# Minibinder edits against an HxlR family regulator

The target is an HxlR family transcriptional regulator from Bacteroidota.

Target sequence: MSKVKVSSTNFANKRALSDECSEVYAANIIGGQWSLAIVSWLINGKLRFGQLKKLMPGITERMLTLQLRKLEENHIVTRTVYAEIPPRVEYELTPIGYDLKPIIKHLEIWGDKHKNLSATPTSL

Starting binder sequence: PRWSRGERIVKNFPYRPPSPELVREFAAWLRENPQSPGERQDIIDDFAMAHVFDAADAVRRELAR

Predicted complex (target, then binder):
Amino acid sequence: MSKVKVSSTNFANKRALSDECSEVYAANIIGGQWSLAIVSWLINGKLRFGQLKKLMPGITERMLTLQLRKLEENHIVTRTVYAEIPPRVEYELTPIGYDLKPIIKHLEIWGDKHKNLSATPTSL
Amino acid sequence: PRWSRGERIVKNFPYRPPSPELVREFAAWLRENPQSPGERQDIIDDFAMAHVFDAADAVRRELAR
Repeated sequence: MSKVKVSSTNFANKRALSDECSEVYAANIIGGQWSLAIVSWLINGKLRFGQLKKLMPGITERMLTLQLRKLEENHIVTRTVYAEIPPRVEYELTPIGYDLKPIIKHLEIWGDKHKNLSATPTSL
Repeated sequence: PRWSRGERIVKNFPYRPPSPELVREFAAWLRENPQSPGERQDIIDDFAMAHVFDAADAVRRELAR
């Protein structure tokens, strides 16, 4: 009649953990090469769309637009419109966007270590 | 059009299609103020970033008239 409830409890615990895992939540916002690259370039000051595009060869206009919109919607980036003719639009980090600076630095350090491990011939 | 020369600064400007009047005014400005193709692209890109992605196509259609 009543079975062991492992499967129903297990599913509820997995879903709750996934929904509450802060590093997974953060990775959904800033994950991927384009989002991290945009934030990294904006650490040094505000930039226009065309400037960001030139700094990231290989990104499409559509992809850059989508990534900037995502960062804006997640409050990482502020978009400032100078509503004039010709219009000017600038992007800059918010205060919480600047909190990513040390995180990106640690990712850089870890990435460099991992690249050096992969380049090291056969020895561990 | 509400856009004028100078100092109107708006953070988090709403994503809206530009009015047909604004598109015509902007296209007229582009015709009257020669720029290199790269400069024109940057200016049109900023217009699109102020509004919606498709706003660039609206300007290009107006320039073609």

Nothing here has been measured: all structures and effects on binding are a model's predictions.

## The binder's loop and first two helices

Trial 1. Does changing the binder's tyrosine 15 to proline gain or lose affinity compared with the starting design?

Result: Neither; predicted affinity is about the same, and Tyr15 stays. This loop tyrosine lies against target Arg69, Glu72 and Arg79 and hydrogen bonds to the latter two, whereas proline touches only Arg69. Binder Phe53 also gains contact with target Glu61, while binder Met49 leaves target Thr65. The tyrosine's hydrogen bonds appear dispensable.

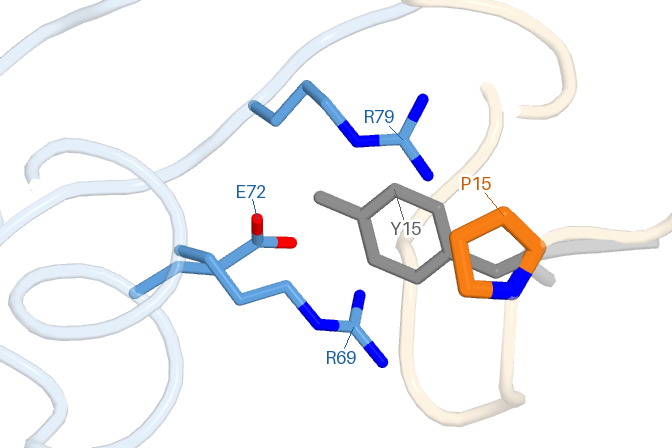
Tyrosine 15 to proline, with the old side chain gray, the new one orange, and target Arg69, Glu72 and Arg79 blue. In every panel, a dashed line is a polar contact in that particular model; some don't hold up in repeat predictions, and the text doesn't count them.

Trial 2. Changing phenylalanine 13 to leucine would impair recognition of the target. True?

Result: True, predicted recognition is impaired, and the edit is dropped. In the binder's loop, Phe13 rests on target Val81 while its backbone hydrogen bonds to target Arg79. With leucine, the model finds no reliable placement. A flat aromatic ring may help seat this loop.

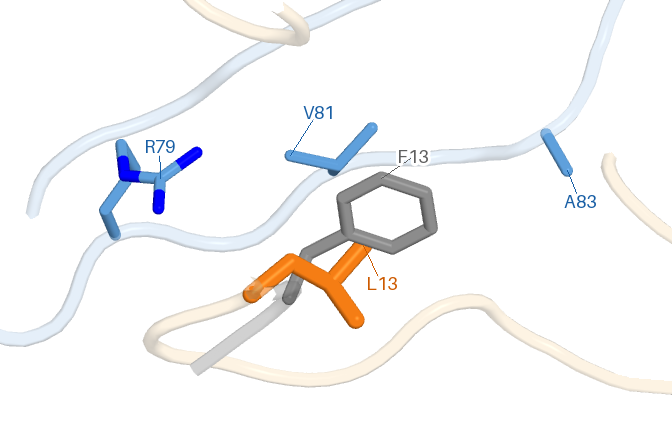
Phenylalanine 13 to leucine, beside target Arg79, Val81 and Ala83.

Trial 3. Would changing phenylalanine 26 to leucine hurt the binder's grip?

Result: No, it is predicted to improve it, and this becomes the best design so far. On the binder's first helix, phenylalanine contacts target Pro86 and Pro87, while leucine contacts Ile85 and Pro87. The smaller, branched side chain may fit this nonpolar target loop more comfortably.

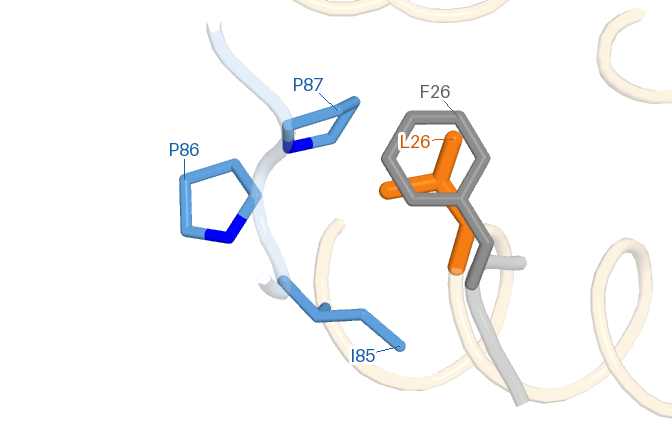
Phenylalanine 26 to leucine, with target Ile85, Pro86 and Pro87.

Trial 4. How does aspartate 45 to leucine rate: helps, hurts, or neutral?

Result: It helps predicted binding and is carried forward. The aspartate, on the binder's second helix, touches target Phe49 but puts a negative charge near target Glu61. Leucine contacts both, probably relieving repulsion and suiting the aromatic ring better. Binder Asn12 also gains contact with target Glu72 and a hydrogen bond to the target's Arg79 backbone, and binder Phe53 reaches target Arg62.

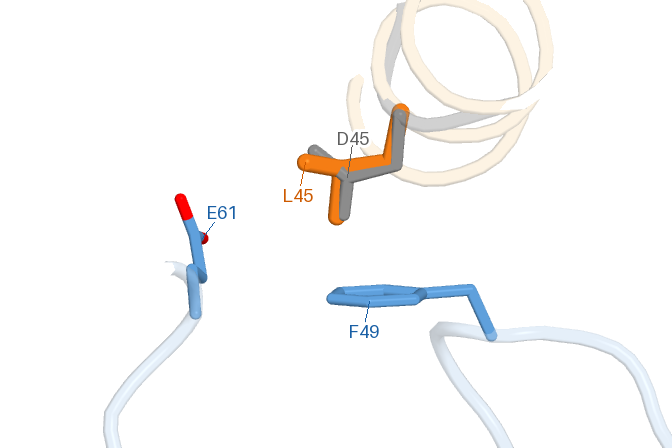
Aspartate 45 to leucine, with target Phe49 and Glu61.

Trial 5. Does changing aspartate 46 to asparagine raise, lower, or preserve binding?

Result: It lowers predicted binding sharply, so Asp46 stays. From the binder's second helix, aspartate forms a salt bridge with target Arg48, lies against target Arg88 and Val89, and hydrogen bonds to the Val89 backbone. Asparagine yields no dependable bound structure. Since the two are similar in size, the lost charge is a likely cause.

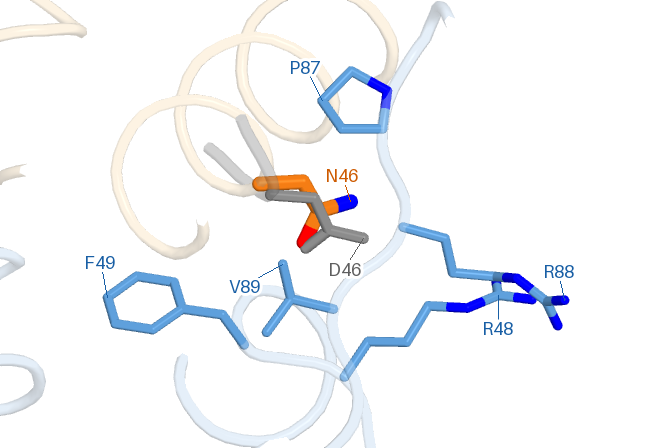
Aspartate 46 to asparagine, near target Arg48, Arg88 and Val89.

## The binder's third helix

Trial 6. Should aspartate 54 to glutamate be avoided?

Result: No, it boosts predicted binding and joins the best design so far. Either acid only grazes target Arg62, and binder Asn12 loses its hydrogen bonds to the backbone of target Arg79. The contacts do not explain the gain.

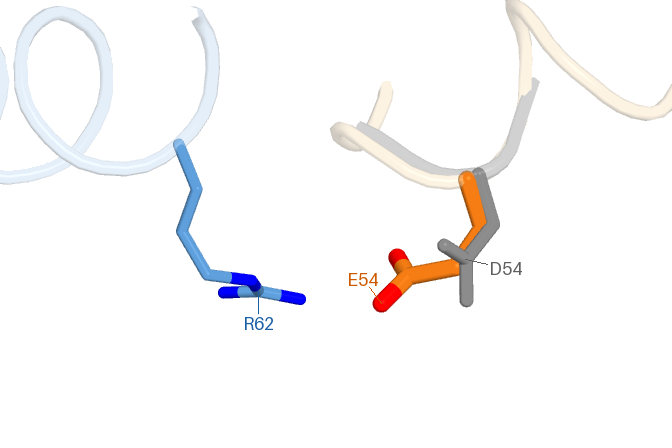
Aspartate 54 to glutamate, beside target Arg62.

Trial 7. Does changing phenylalanine 53 to tyrosine gain or lose affinity compared with the best design so far?

Result: It loses predicted affinity and is set aside. Both rings lie against target Glu61, Arg62 and Thr65, but with tyrosine, binder Met49 loses touch with Thr65. The added hydroxyl may disturb local packing without forming a compensating hydrogen bond.

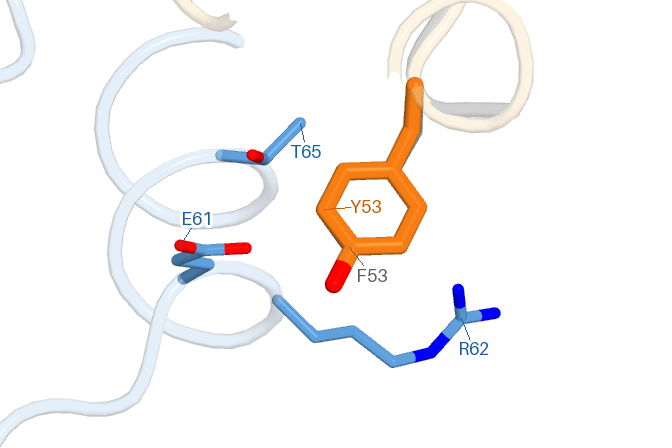
Phenylalanine 53 to tyrosine, with target Glu61, Arg62 and Thr65.

Trial 8. Changing glutamate 54 to tyrosine would impair recognition. True?

Result: True, predicted recognition suffers greatly, and the binder keeps Glu54. Glutamate brushes target Arg62, while tyrosine makes no lasting contact with the target. A negative charge near the arginine may help, although so faint a contact hardly accounts for so large a loss.

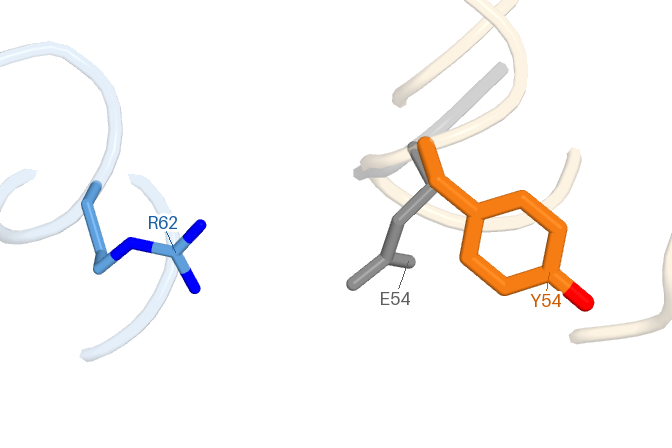
Glutamate 54 to tyrosine, beside target Arg62.

## Around the target's strands and proline loop

Trial 9. Would changing phenylalanine 47 to tyrosine hurt the binder's grip?

Result: Yes, modelled binding is far weaker, so the edit is dropped. Phe47, on the binder's second helix, sits against target Pro87, and the tyrosine variant cannot be placed with confidence. Aromatic rings pair well with proline, but this site may have no room or polar partner for a hydroxyl.

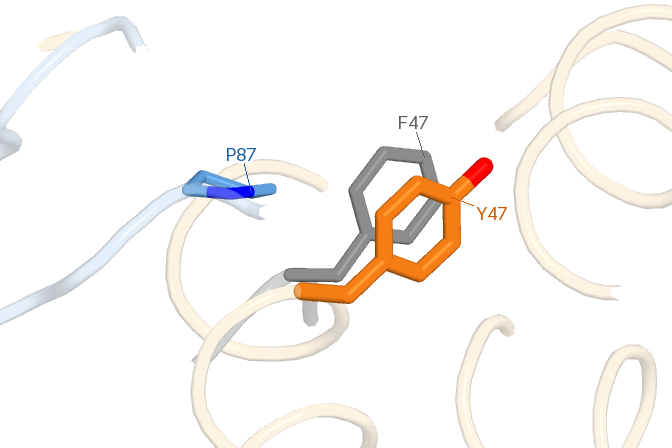
Phenylalanine 47 to tyrosine, with target Pro87.

Trial 10. How does phenylalanine 13 to tyrosine rate: helps, hurts, or neutral?

Result: Neutral in the prediction, so the binder retains Phe13. Tyrosine keeps both the contact with target Val81 and the backbone hydrogen bond to target Arg79. Together with the loss seen for leucine, this suggests that the ring matters here and a hydroxyl is tolerated.

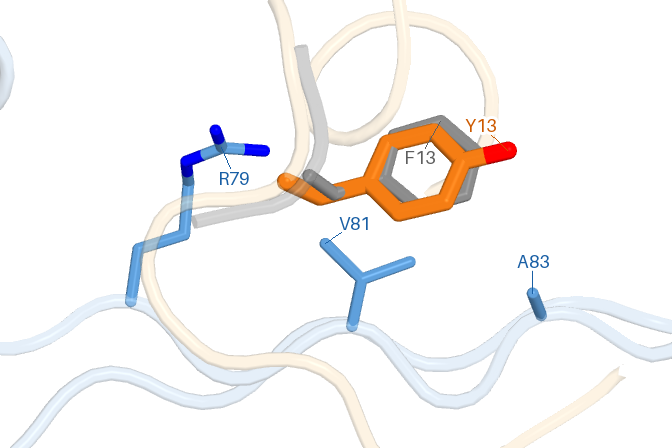
Phenylalanine 13 to tyrosine, beside target Arg79, Val81 and Ala83.

Trial 11. Does changing phenylalanine 47 to methionine raise, lower, or preserve binding?

Result: It lowers computed binding greatly and is not kept. Replacing the ring that meets target Pro87 with a flexible chain leaves the bound arrangement uncertain. With tyrosine also faring badly, the site seems to need phenylalanine's shape as well as its nonpolar character.

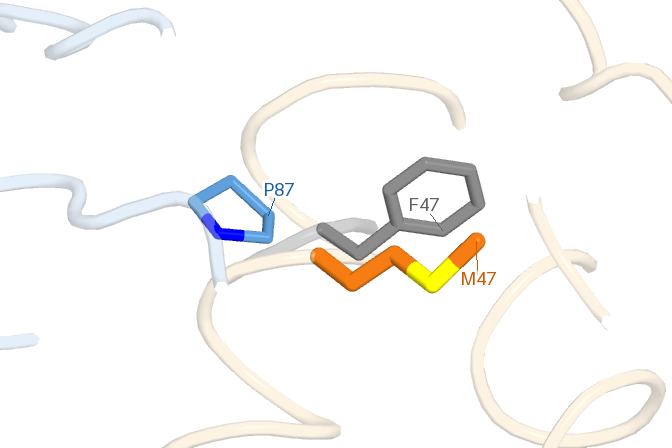
Phenylalanine 47 to methionine, with target Pro87.

Trial 12. Should glutamate 25 to histidine be avoided?

Result: Not necessarily; it is predicted to be neutral, and the best design so far is unchanged. Glu25, on the binder's first helix, only skims target Ile85, and histidine has no consistent target contact. This position probably contributes little to the interface.

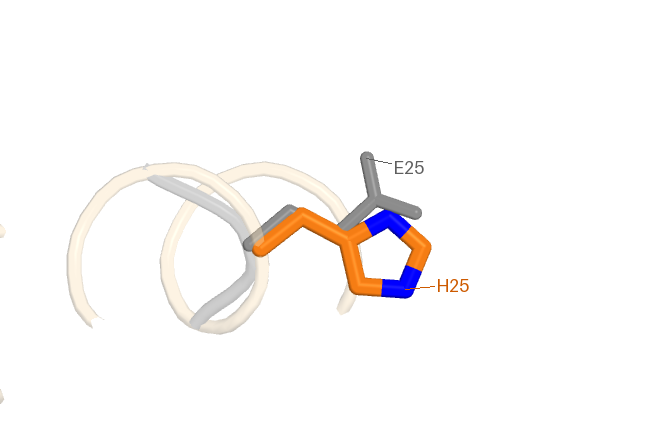
Glutamate 25 to histidine, with no target residue close enough to be drawn.

Trial 13. Does changing aspartate 46 to glutamate gain or lose affinity?

Result: It loses a great deal of predicted affinity and is dropped. Glutamate retains the salt bridge to target Arg48, the contacts with target Arg88 and Val89, and the hydrogen bond to the Val89 backbone. However, binder Leu26 parts from target Pro87. Charge alone seems insufficient: the extra methylene may shift how the binder sits.

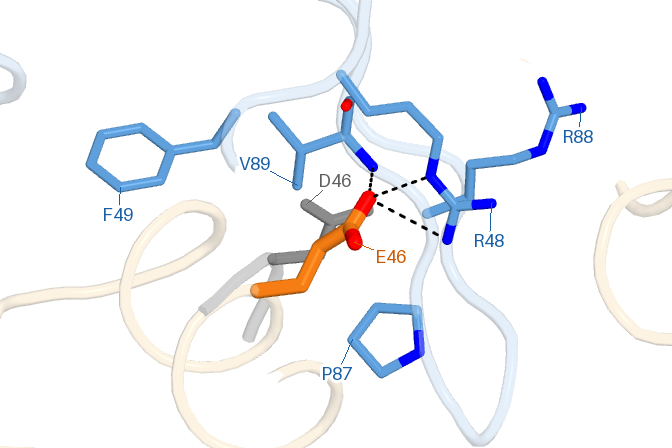
Aspartate 46 to glutamate, near target Arg48, Pro87, Arg88 and Val89.

## The binder's second helix and flanking contacts

Trial 14. Changing isoleucine 43 to phenylalanine would impair recognition. True?

Result: True, recognition is expected to weaken, so Ile43 stays on the binder's second helix. Both side chains touch target Pro86, but binder Leu26 again loses target Pro87. The bulkier ring may crowd the packing around this target loop.

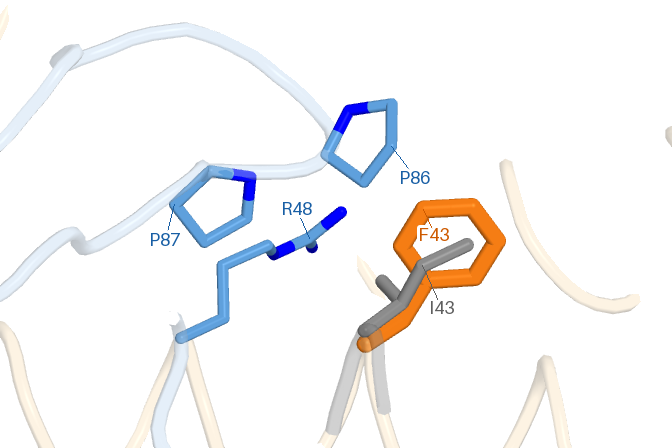
Isoleucine 43 to phenylalanine, with target Arg48, Pro86 and Pro87.

Trial 15. Would changing aspartate 42 to proline hurt the binder's grip?

Result: Yes, predicted binding weakens severely, and the edit is discarded. Aspartate forms a salt bridge with target Lys54, whereas proline holds no stable target contact, and binder Leu26 comes away from target Pro87. Proline also lacks a backbone amide hydrogen and may distort the second helix. This trial cannot separate that effect from the lost charge.

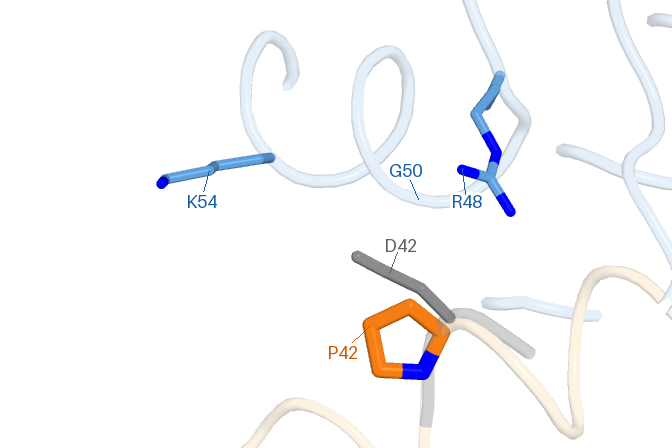
Aspartate 42 to proline, near target Arg48, Gly50 and Lys54.

Trial 16. How does phenylalanine 53 to methionine rate: helps, hurts, or neutral?

Result: It hurts predicted binding badly, so Phe53 stays. From the binder's third helix, the ring spans target Glu61, Arg62 and Thr65, while methionine gives no trustworthy placement. Tyrosine costs less at this position, which suggests that the target helix favors a broad, rigid ring.

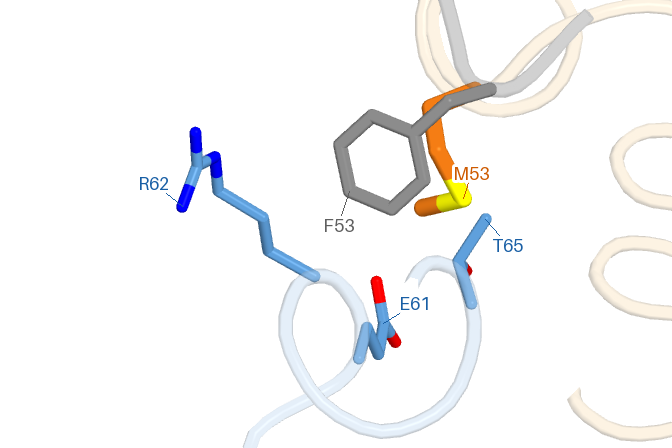
Phenylalanine 53 to methionine, with target Glu61, Arg62 and Thr65.

Trial 17. Does changing aspartate 46 to tryptophan raise, lower, or preserve binding?

Result: It lowers modelled binding steeply and is not carried forward. Aspartate links target Arg48 and the target's Val89 backbone, and with tryptophan the model settles on no convincing complex. A large, uncharged ring probably meets neither the size nor the charge requirement of this site.

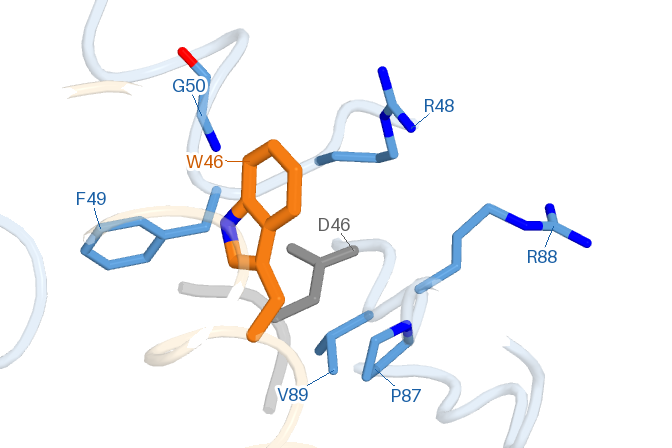
Aspartate 46 to tryptophan, near target Arg48, Phe49, Arg88 and Val89.

Trial 18. Should isoleucine 9 to phenylalanine be avoided?

Result: Not necessarily; predicted binding holds about steady, and Ile9 stays. In the binder's loop, isoleucine leans on target Tyr82, while phenylalanine finds no regular partner on the target. That side chain contact appears to add little.

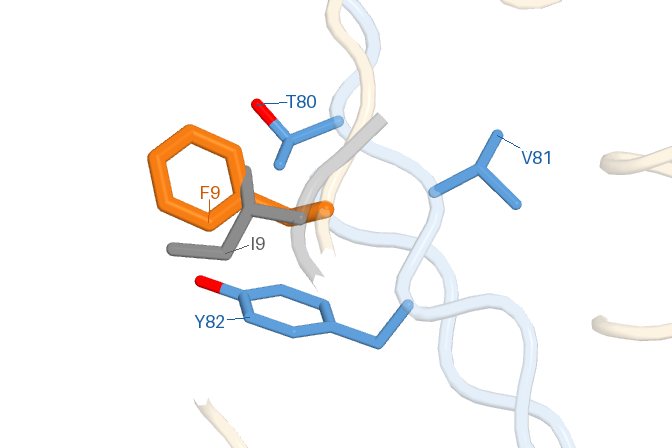
Isoleucine 9 to phenylalanine, beside target Thr80, Val81 and Tyr82.

Trial 19. Does changing the binder's methionine 49 to phenylalanine gain or lose affinity?

Result: It loses predicted affinity by a wide margin and is dropped. From the second helix, methionine nestles among target Phe49, Thr65 and Val89, and its backbone hydrogen bonds to target Arg79. The phenylalanine variant has no reliable bound structure. A rigid ring may not fit where a slender, flexible chain can.

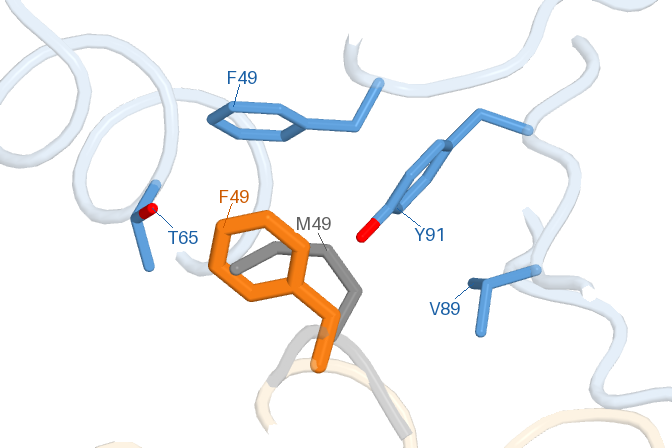
Binder methionine 49 to phenylalanine, with target Phe49, Thr65, Val89 and Tyr91.

## The whole interface

The best design overall carries phenylalanine 26 to leucine, aspartate 45 to leucine and aspartate 54 to glutamate, and is predicted to bind far better than the start.

Its sequence: PRWSRGERIVKNFPYRPPSPELVRELAAWLRENPQSPGERQDIILDFAMAHVFEAADAVRRELAR

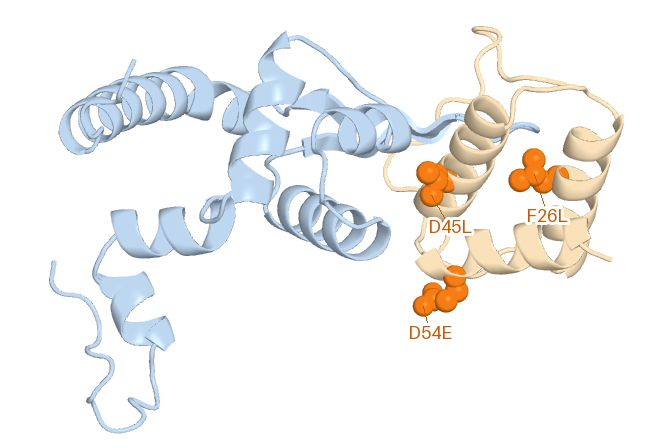
The whole final complex, with the target pale blue, the binder pale orange, and side chains that differ from the start as orange spheres.

The predictions favor an interface centered on the binder's second helix. It needs a short acid, Asp46, facing target Arg48 and the Val89 backbone, an unsubstituted ring, Phe47, on target Pro87, and a flexible Met49 among target Phe49, Thr65 and Val89. Leucine is preferred to aspartate at binder position 45, near target Glu61, while binder Asp42 pairs with target Lys54.

Around this core, the model favors medium-sized nonpolar side chains, binder Leu26 and Ile43, against the target's proline loop. It also favors phenylalanine at binder position 53, either phenylalanine or tyrosine at 13, and, for unclear reasons, glutamate at 54. Binder positions 9, 15 and 25 each tolerate the one replacement tried.

The binder edits to avoid, according to the predictions, are a change of length or charge at 46, aromatic bulk at 26, 43, 49 or 54, a hydroxyl at 47 or 53, loss of the ring at 13, 47 or 53, and proline at 42.